Nanobody design against an ArsR family regulator

The target was an ArsR family transcriptional regulator from the Rhizobium/Agrobacterium group.

Target sequence: MKSYTTHWSFDRLEASRVLGVLANPHRLLVLGLLIDEEWDVGRLAKKLKLSQSALSQHLRILRDAHLVSTRRDGQMVYYSSTSPEILHILELLNDDFMPVEERKAVAG

Starting nanobody, numbered sequentially along the chain rather than by an antibody scheme: QVQLQESGGGLVQAGGSLRLSCAASGSTSGIEYMGWYRQAPGKQREFVAISSEKLDVYAGSVKGRFTISRDNAKNTVYLQMNSLEPEDTAVYYCNVGANGRKYWGQGTQVTVSA

The two are predicted to dock like this:
Amino acid sequence: MKSYTTHWSFDRLEASRVLGVLANPHRLLVLGLLIDEEWDVGRLAKKLKLSQSALSQHLRILRDAHLVSTRRDGQMVYYSSTSPEILHILELLNDDFMPVEERKAVAG
Amino acid sequence: QVQLQESGGGLVQAGGSLRLSCAASGSTSGIEYMGWYRQAPGKQREFVAISSEKLDVYAGSVKGRFTISRDNAKNTVYLQMNSLEPEDTAVYYCNVGANGRKYWGQGTQVTVSA
């Protein structure tokens, strides 16, 4: 790709990779839950109404992209995200895609 | 392990200001961000602000009124809260992300009277 002298000088390859991982409603919801607190896999699957195998595939994608971290406590596996960049994207999405009812409640 | 100590909460009239502090101690070399969440009675804990080396992020409801800052030499994060409203009433929790883990303080009460 040729170099451009534009205001938009961010790393397009890395941004595209991250945005591609985020381009799924389940993965957006998973990240929103994990950025706020730590979750075990069983509780997370129930929250999302997904089988554990379906959730595991989403978590693998997020893990391979380095957007979530794991820790083990005995037989339990816990997930969380401490990425400030992901939190920033989620807050931007709140600004641009908040449902009409939620915008009315915030304004009232 | 990271230990957190908040301070600075209290009672203030609407329109007033408070400044919260949170000092981190212990294994602080892996801190990725420091910040604040809050929990109002009967509500879920919600994001307020974080500060990292690259960026600061604010919840939409506090932008322009709250300012986060850090003193890295002291491993301390501050939240300057201006133009406080009764809706800001909550327990404010210090939150630190370090080495892929989240750490939480015990919380400090902020009460904003009409």

Every structure and binding outcome described here came from a predictive model, and none was measured.

1. K102R, in the binder's CDR3, ranked lower than the starting design, which remained the working design. The lysine had hydrogen-bonded to the backbone of target I35 and S81 while lying against target I35, D36 and E37. Arginine made neither bond and only grazed the surface, and binder Y37 lost its hydrogen bond to target D36. Since the charge was conserved, the shape and reach of the side chain probably mattered.

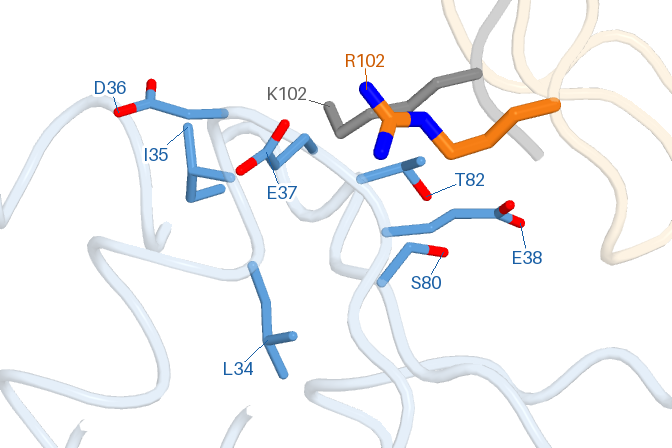
K102R near target I35, D36 and E37, with the old side chain gray, the new one orange and target residues blue, as in all close-ups. Throughout, dashed lines are the polar contacts of just the one model drawn; the text goes by what most predictions agree on, which may be fewer bonds.

2. V57W, in CDR2, gave a much poorer predicted binder and was discarded. The valine had rested against H88 and E91 on a target helix. With tryptophan the nanobody could not be placed reliably, so its new contacts were unknown. A large indole may not have fitted where a compact branched side chain had sat.

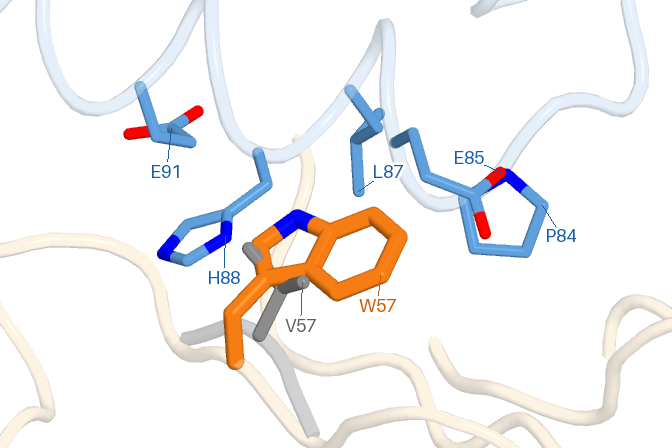
V57W laid onto the earlier design's pose, beside target L87, H88 and E91.

3. With L55D, also in CDR2, the modelled interaction became much weaker, and leucine stayed. It had covered the ring of target P84, whereas the aspartate variant had no dependable binding position. A carboxylate is a poor partner for a nonpolar proline ring, and the nearby target E85 may have repelled it.

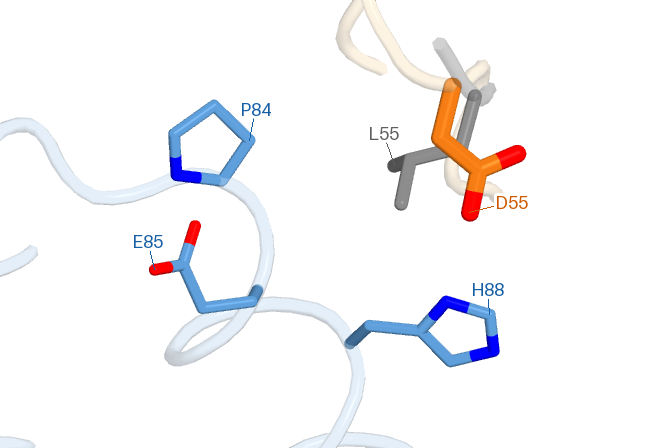
L55D with target P84, E85 and H88.

4. The CDR2 edit I50L was computed to be unfavorable and was not kept. Both isomers touched target P84 and L87, but in the variant binder Y37 lost its hydrogen bond to the backbone of target I35. Moving the branch point of a side chain may have shifted the fit enough to be felt elsewhere, although the local contacts showed no difference.

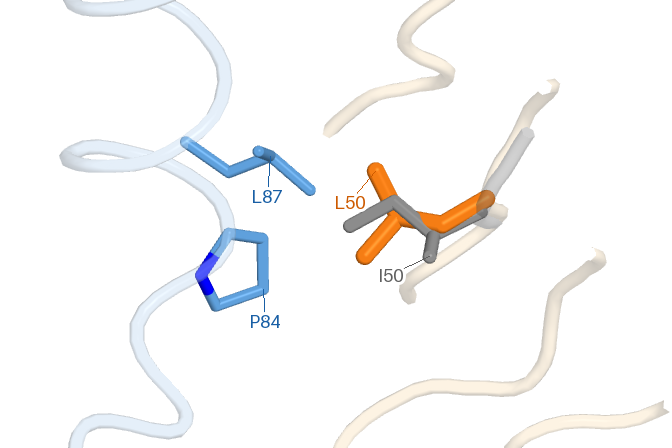
I50L beside target P84 and L87.

5. S52D and V57A, made together in CDR2, ranked far below the working design and were dropped. Binder S52 had sat against target P84, and binder V57 against target H88 and E91. The variant's placement was too uncertain to interpret. Either a charge beside the proline or the loss of nonpolar bulk at position 57 could have been responsible.

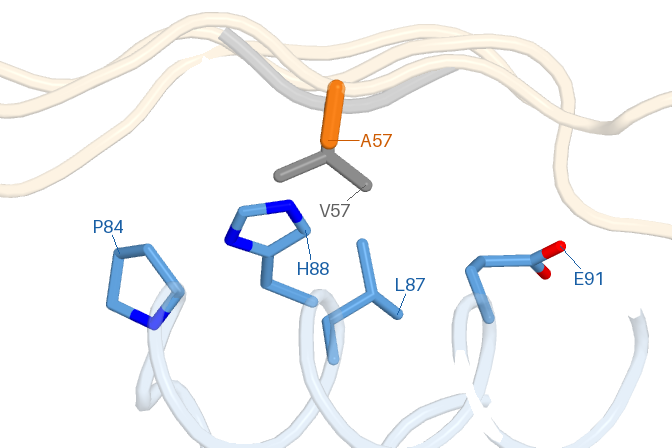
V57A laid onto the earlier design's pose, with target L87, H88 and E91.

6. Pairing V57S with Y58H in CDR2 produced a far poorer predicted binder, so neither edit was retained. No trustworthy complex emerged. Binder Y58 had only brushed target E91, while binder V57 had made firmer contact with the helix. That made the small, polar serine the likelier cause, but the pair did not separate the two effects.

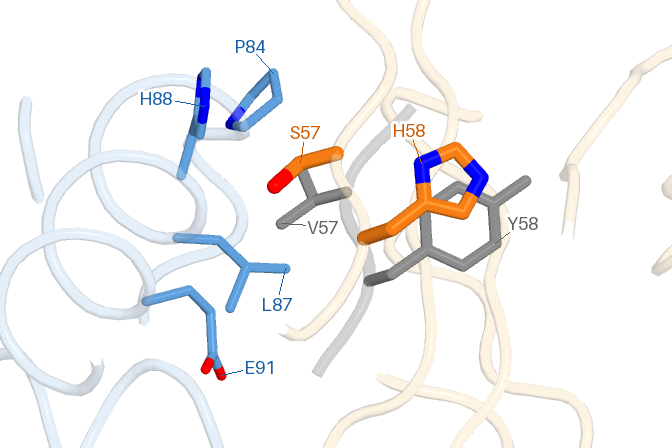
V57S and Y58H near target H88 and E91.

7. A59S, at the end of CDR2, left the ranking essentially unchanged and was not adopted. Alanine and serine each made only glancing contact with target E91. The added hydroxyl found no steady partner on the target, as often happens at the rim of an interface.

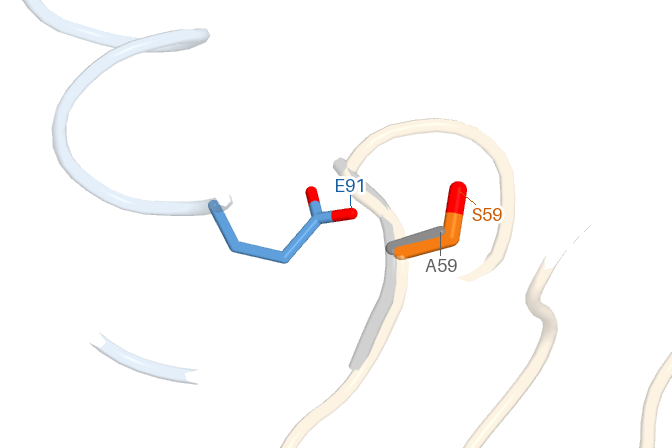
A59S next to target E91.

8. In CDR1, Y33R weakened the modelled interaction, and tyrosine was retained. Its ring had lain across target T82 and P84, where a loop leads into a helix. The arginine variant could not be positioned with confidence. A flexible, charged side chain was probably a poor substitute for a flat ring on this uncharged patch.

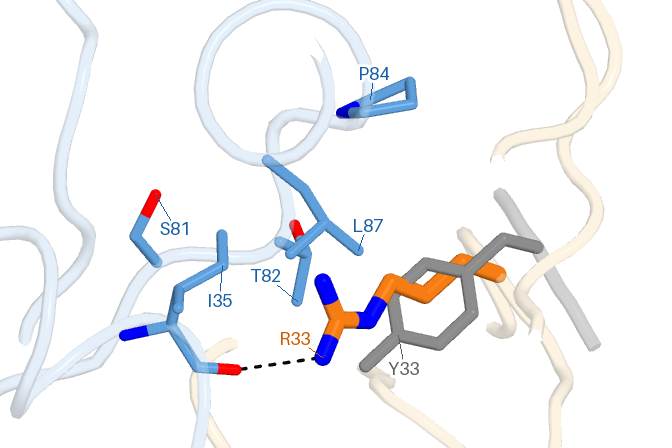
Y33R with target T82, P84 and L87.

9. L55F was a better predicted binder and became the working design. Leucine had reached only target P84, while phenylalanine kept that contact and extended over target E85 and H88. Aromatic rings sit well against proline and histidine, so broader coverage of the helix was a plausible source of the gain. It also fitted the decline seen with the short, charged aspartate at this position.

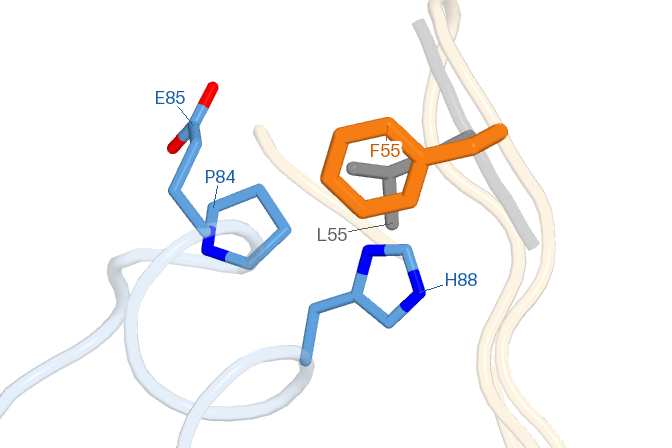
L55F against target P84, E85 and H88.

10. R101E, in CDR3, ranked about level with the working design, which kept its arginine. That side chain had lain against R71 on a target strand, bringing two positive charges close together. Glutamate removed the like-charge pairing, but it only skimmed target R71 and T82 and formed no salt bridge. Relief of repulsion may have been offset by lost contact, or this spot may simply have mattered little.

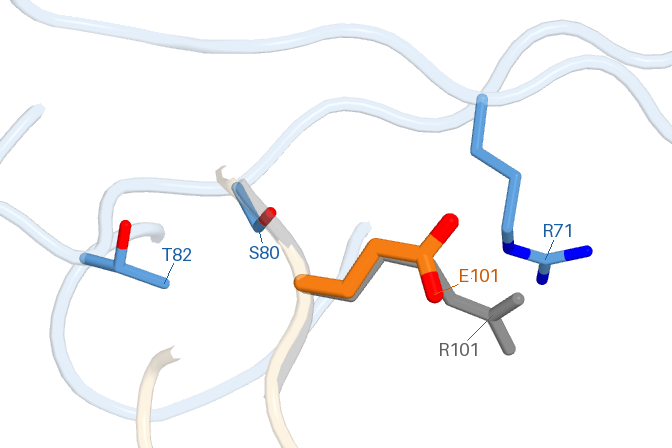
R101E near target R71, S80 and T82.

11. The combination of V57S and K102W was computed to be highly unfavorable and was set aside. In the working design, binder V57 touched target L87, H88 and E91, and binder K102 bonded to the backbone of target I35 and S81. The variant had no reliable placement. Both edits altered well-engaged residues, and V57S had already appeared in a much poorer variant, so tryptophan at 102 could not be judged separately.

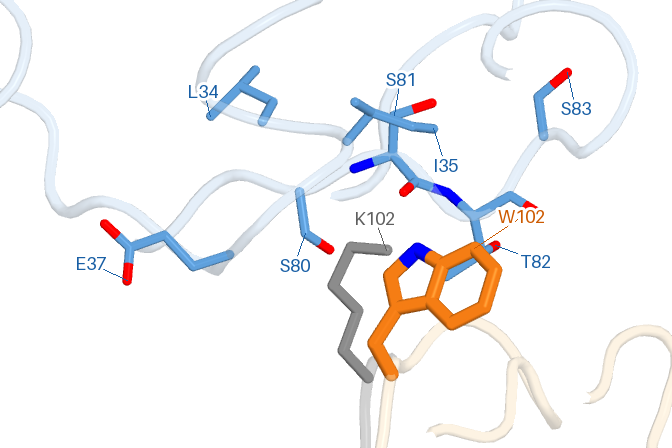
K102W laid onto the earlier design's pose, among target I35, E37, S81 and T82.

12. V57W, now made on the design carrying F55, again ranked far lower and was rejected. This time the complex could be interpreted. Tryptophan kept the contacts with target H88 and E91 but lost target L87, as did binder F47. The hydrogen bond from binder Y37 to target D36 and the salt bridge from binder K63 to target D95 also disappeared. Binder E32 and G100 gained contacts with target T82, and binder Y33 with target L87. Such widespread changes suggested that the indole had pushed the nanobody into a less suitable position.

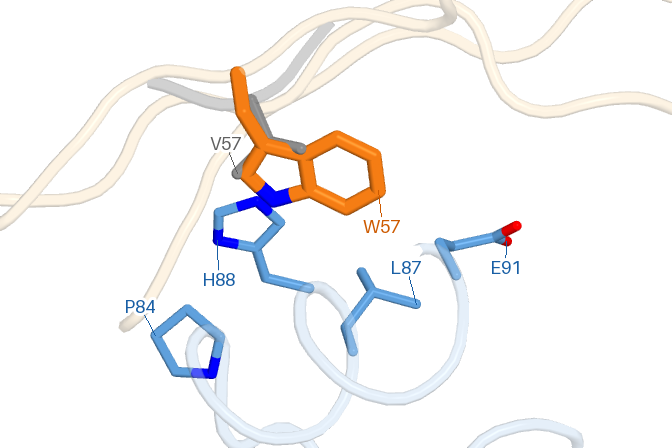
V57W with the old binder laid onto the new pose, beside target L87, H88 and E91.

13. K102H strengthened the modelled interaction, and the working design now carried both F55 and H102. Histidine preserved the hydrogen bonds to the backbone of target I35 and S81, added one to that of target L34, and traded contact with target D36 for T82. Binder E32 and G100 also engaged target T82 more closely, while binder I50 drew away from target P84. A compact polar ring seemed to suit these backbone groups, with which the longer arginine had formed no hydrogen bonds.

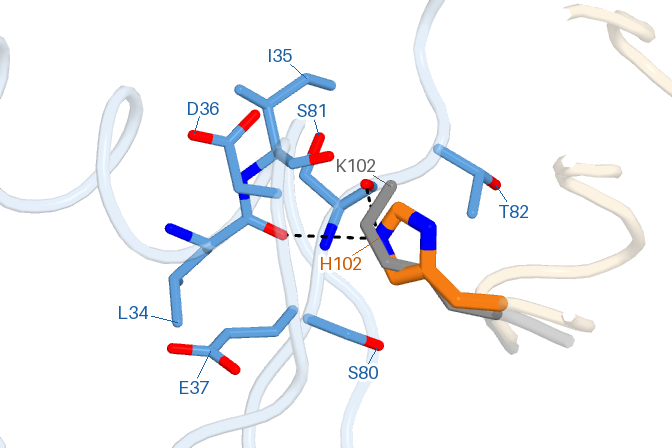
K102H among target L34, I35, S81 and T82.

14. With F55P the design fell far down the ranking, so phenylalanine stayed. Its coverage of target P84, E85 and H88 shrank to a faint touch on H88. Binder E32 lost its snug fit against target T82, and binder V57 lost target L87. New contacts from binder I50 to target P84 and binder K54 to target E85 did not compensate. Proline was probably too short to cover the helix and may also have bent CDR2.

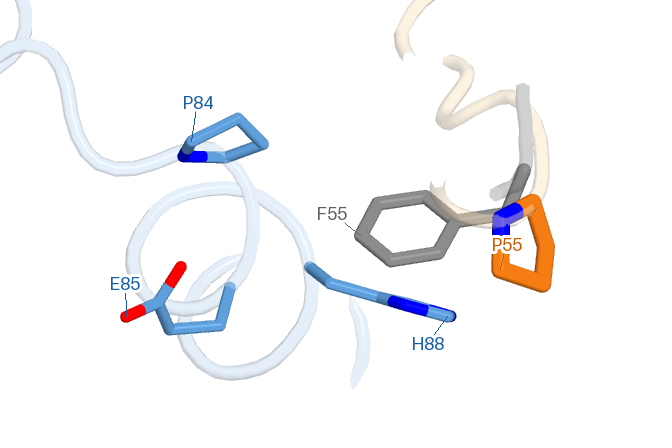
F55P with target P84, E85 and H88.

15. Y33L made a much poorer predicted binder and was discarded. Leucine still touched target T82 and P84, and binder H102 picked up target D36, but binder E32 no longer nestled against target T82, nor binder V57 against target L87. The contacts at position 33 did not themselves explain so large a drop. Together with Y33R, the result suggested that the shape of tyrosine mattered, beyond its being largely nonpolar.

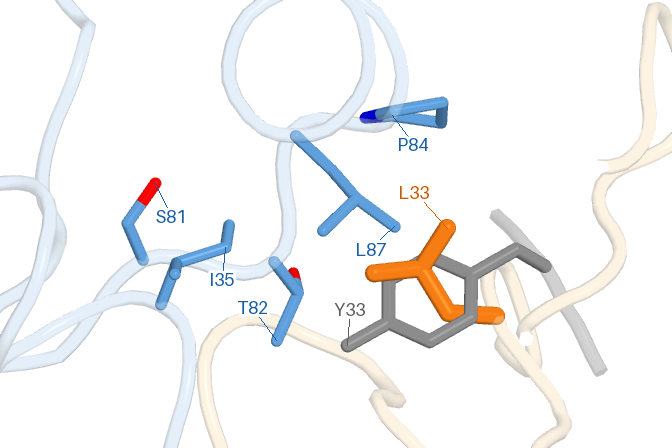
Y33L beside target T82, P84 and L87.

16. The CDR3 edit N99R was computed to be roughly neutral, and the working design was left as it was. Asparagine had been marginally in contact with target T82, and arginine was just as loosely associated with target S69 and T82. Extra length and charge apparently achieved little without a firm partner.

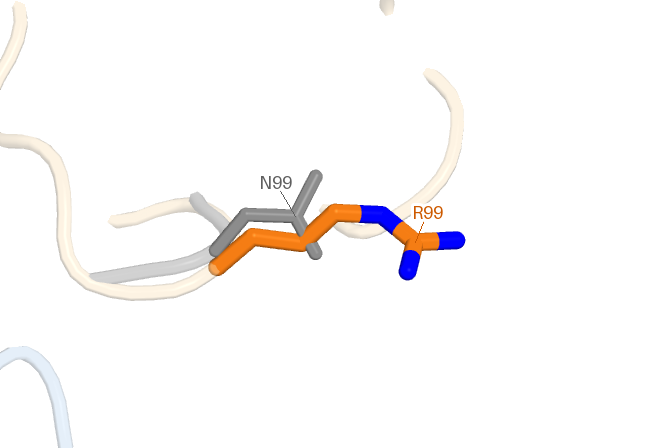
N99R, with no target residue close enough to be drawn.

17. D56N in CDR2 and G97A in CDR3 together ranked higher, and both entered the working design. Position 56 had no lasting target contact before or after. The methyl group of A97 settled against target T82, which glycine had hardly reached, and binder Y33 gained target L87. The hydrogen bonds from binder G100 to target T82 and from binder H102 to target L34 were lost, so neither appeared essential. Filling a small gap might have helped, as might removing a negative charge near an acidic helix, but neither edit was tested alone.

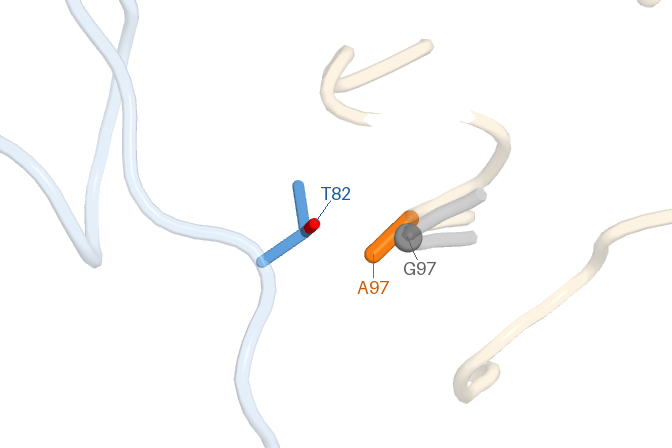
G97A next to target T82.

18. When Y33H and S52V were combined, the modelled interaction grew far weaker, and both were dropped. Binder Y33 had spanned target T82, P84 and L87, with binder S52 also against P84. The variant's position on the target was left unresolved. A smaller, more polar ring at 33 or a branched side chain at 52 could each have disturbed the fit around the proline.

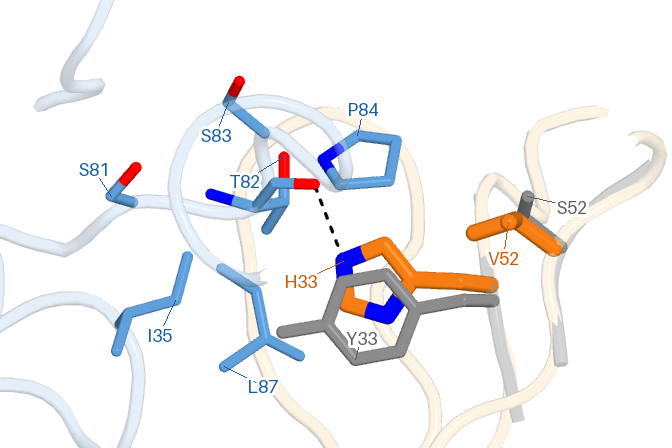
Y33H and S52V around target T82, P84 and L87.

19. S52K on its own was computed to be strongly unfavorable, and serine was kept. Lysine still touched target P84, and binder I50 regained that contact. However, binder F55 lost target E85, binder E32 loosened against target T82, and the backbone of binder G60 lost a hydrogen bond to target E91. The long side chain probably disturbed its neighbors at a site better suited to a small residue.

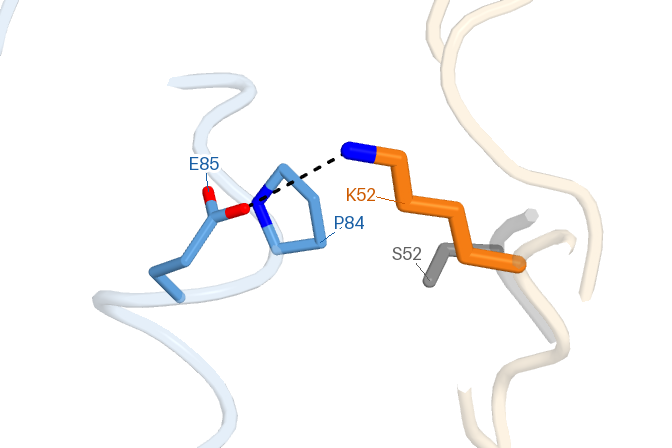
S52K beside target P84 and E85.

The best design overall was variant 17, carrying L55F, D56N, G97A and K102H. It ranked far above the starting nanobody, and its interface was predicted with confidence.

Final sequence: QVQLQESGGGLVQAGGSLRLSCAASGSTSGIEYMGWYRQAPGKQREFVAISSEKFNVYAGSVKGRFTISRDNAKNTVYLQMNSLEPEDTAVYYCNVAANGRHYWGQGTQVTVSA

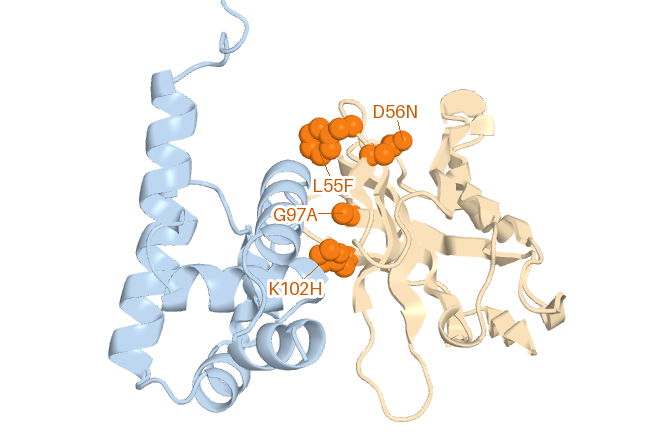
The whole final complex, with the target pale blue, the binder pale orange and side chains that differ from the start shown as orange spheres.

The predictions favored a binder that closely covered the target surface from T82 through P84 and L87 to H88 and E91. Aromatic rings did best at two binder positions: tyrosine at 33, over target T82, P84 and L87, and phenylalanine at 55, over target P84, E85 and H88. Around them, the preferred side chains were isoleucine at 50, a small serine at 52 and a compact valine at 57. Alanine at 97 fitted against target T82, though its benefit was seen only together with N56.

At the neighboring site, the predictions favored histidine at binder position 102, hydrogen-bonded to the backbone of target I35 and S81. The final model also held target D36 with binder Y37, placed binder F47 against target L87 and E91, and formed salt bridges from binder R45, K54 and K63 to target E37, E85 and D95, respectively. These binder residues were never edited, so their individual worth remained unknown. The edits tried at binder positions 59, 99 and 101 made little difference.

The predictions argued against tryptophan at binder position 57, lysine at 52, aspartate or proline at 55, arginine or leucine at 33, leucine at 50 and arginine at 102. Shrinking V57 also went with much lower rankings, although always alongside another edit. Overall, they favored side chains that extended coverage of the target helix or bonded to exposed backbone without displacing their neighbors.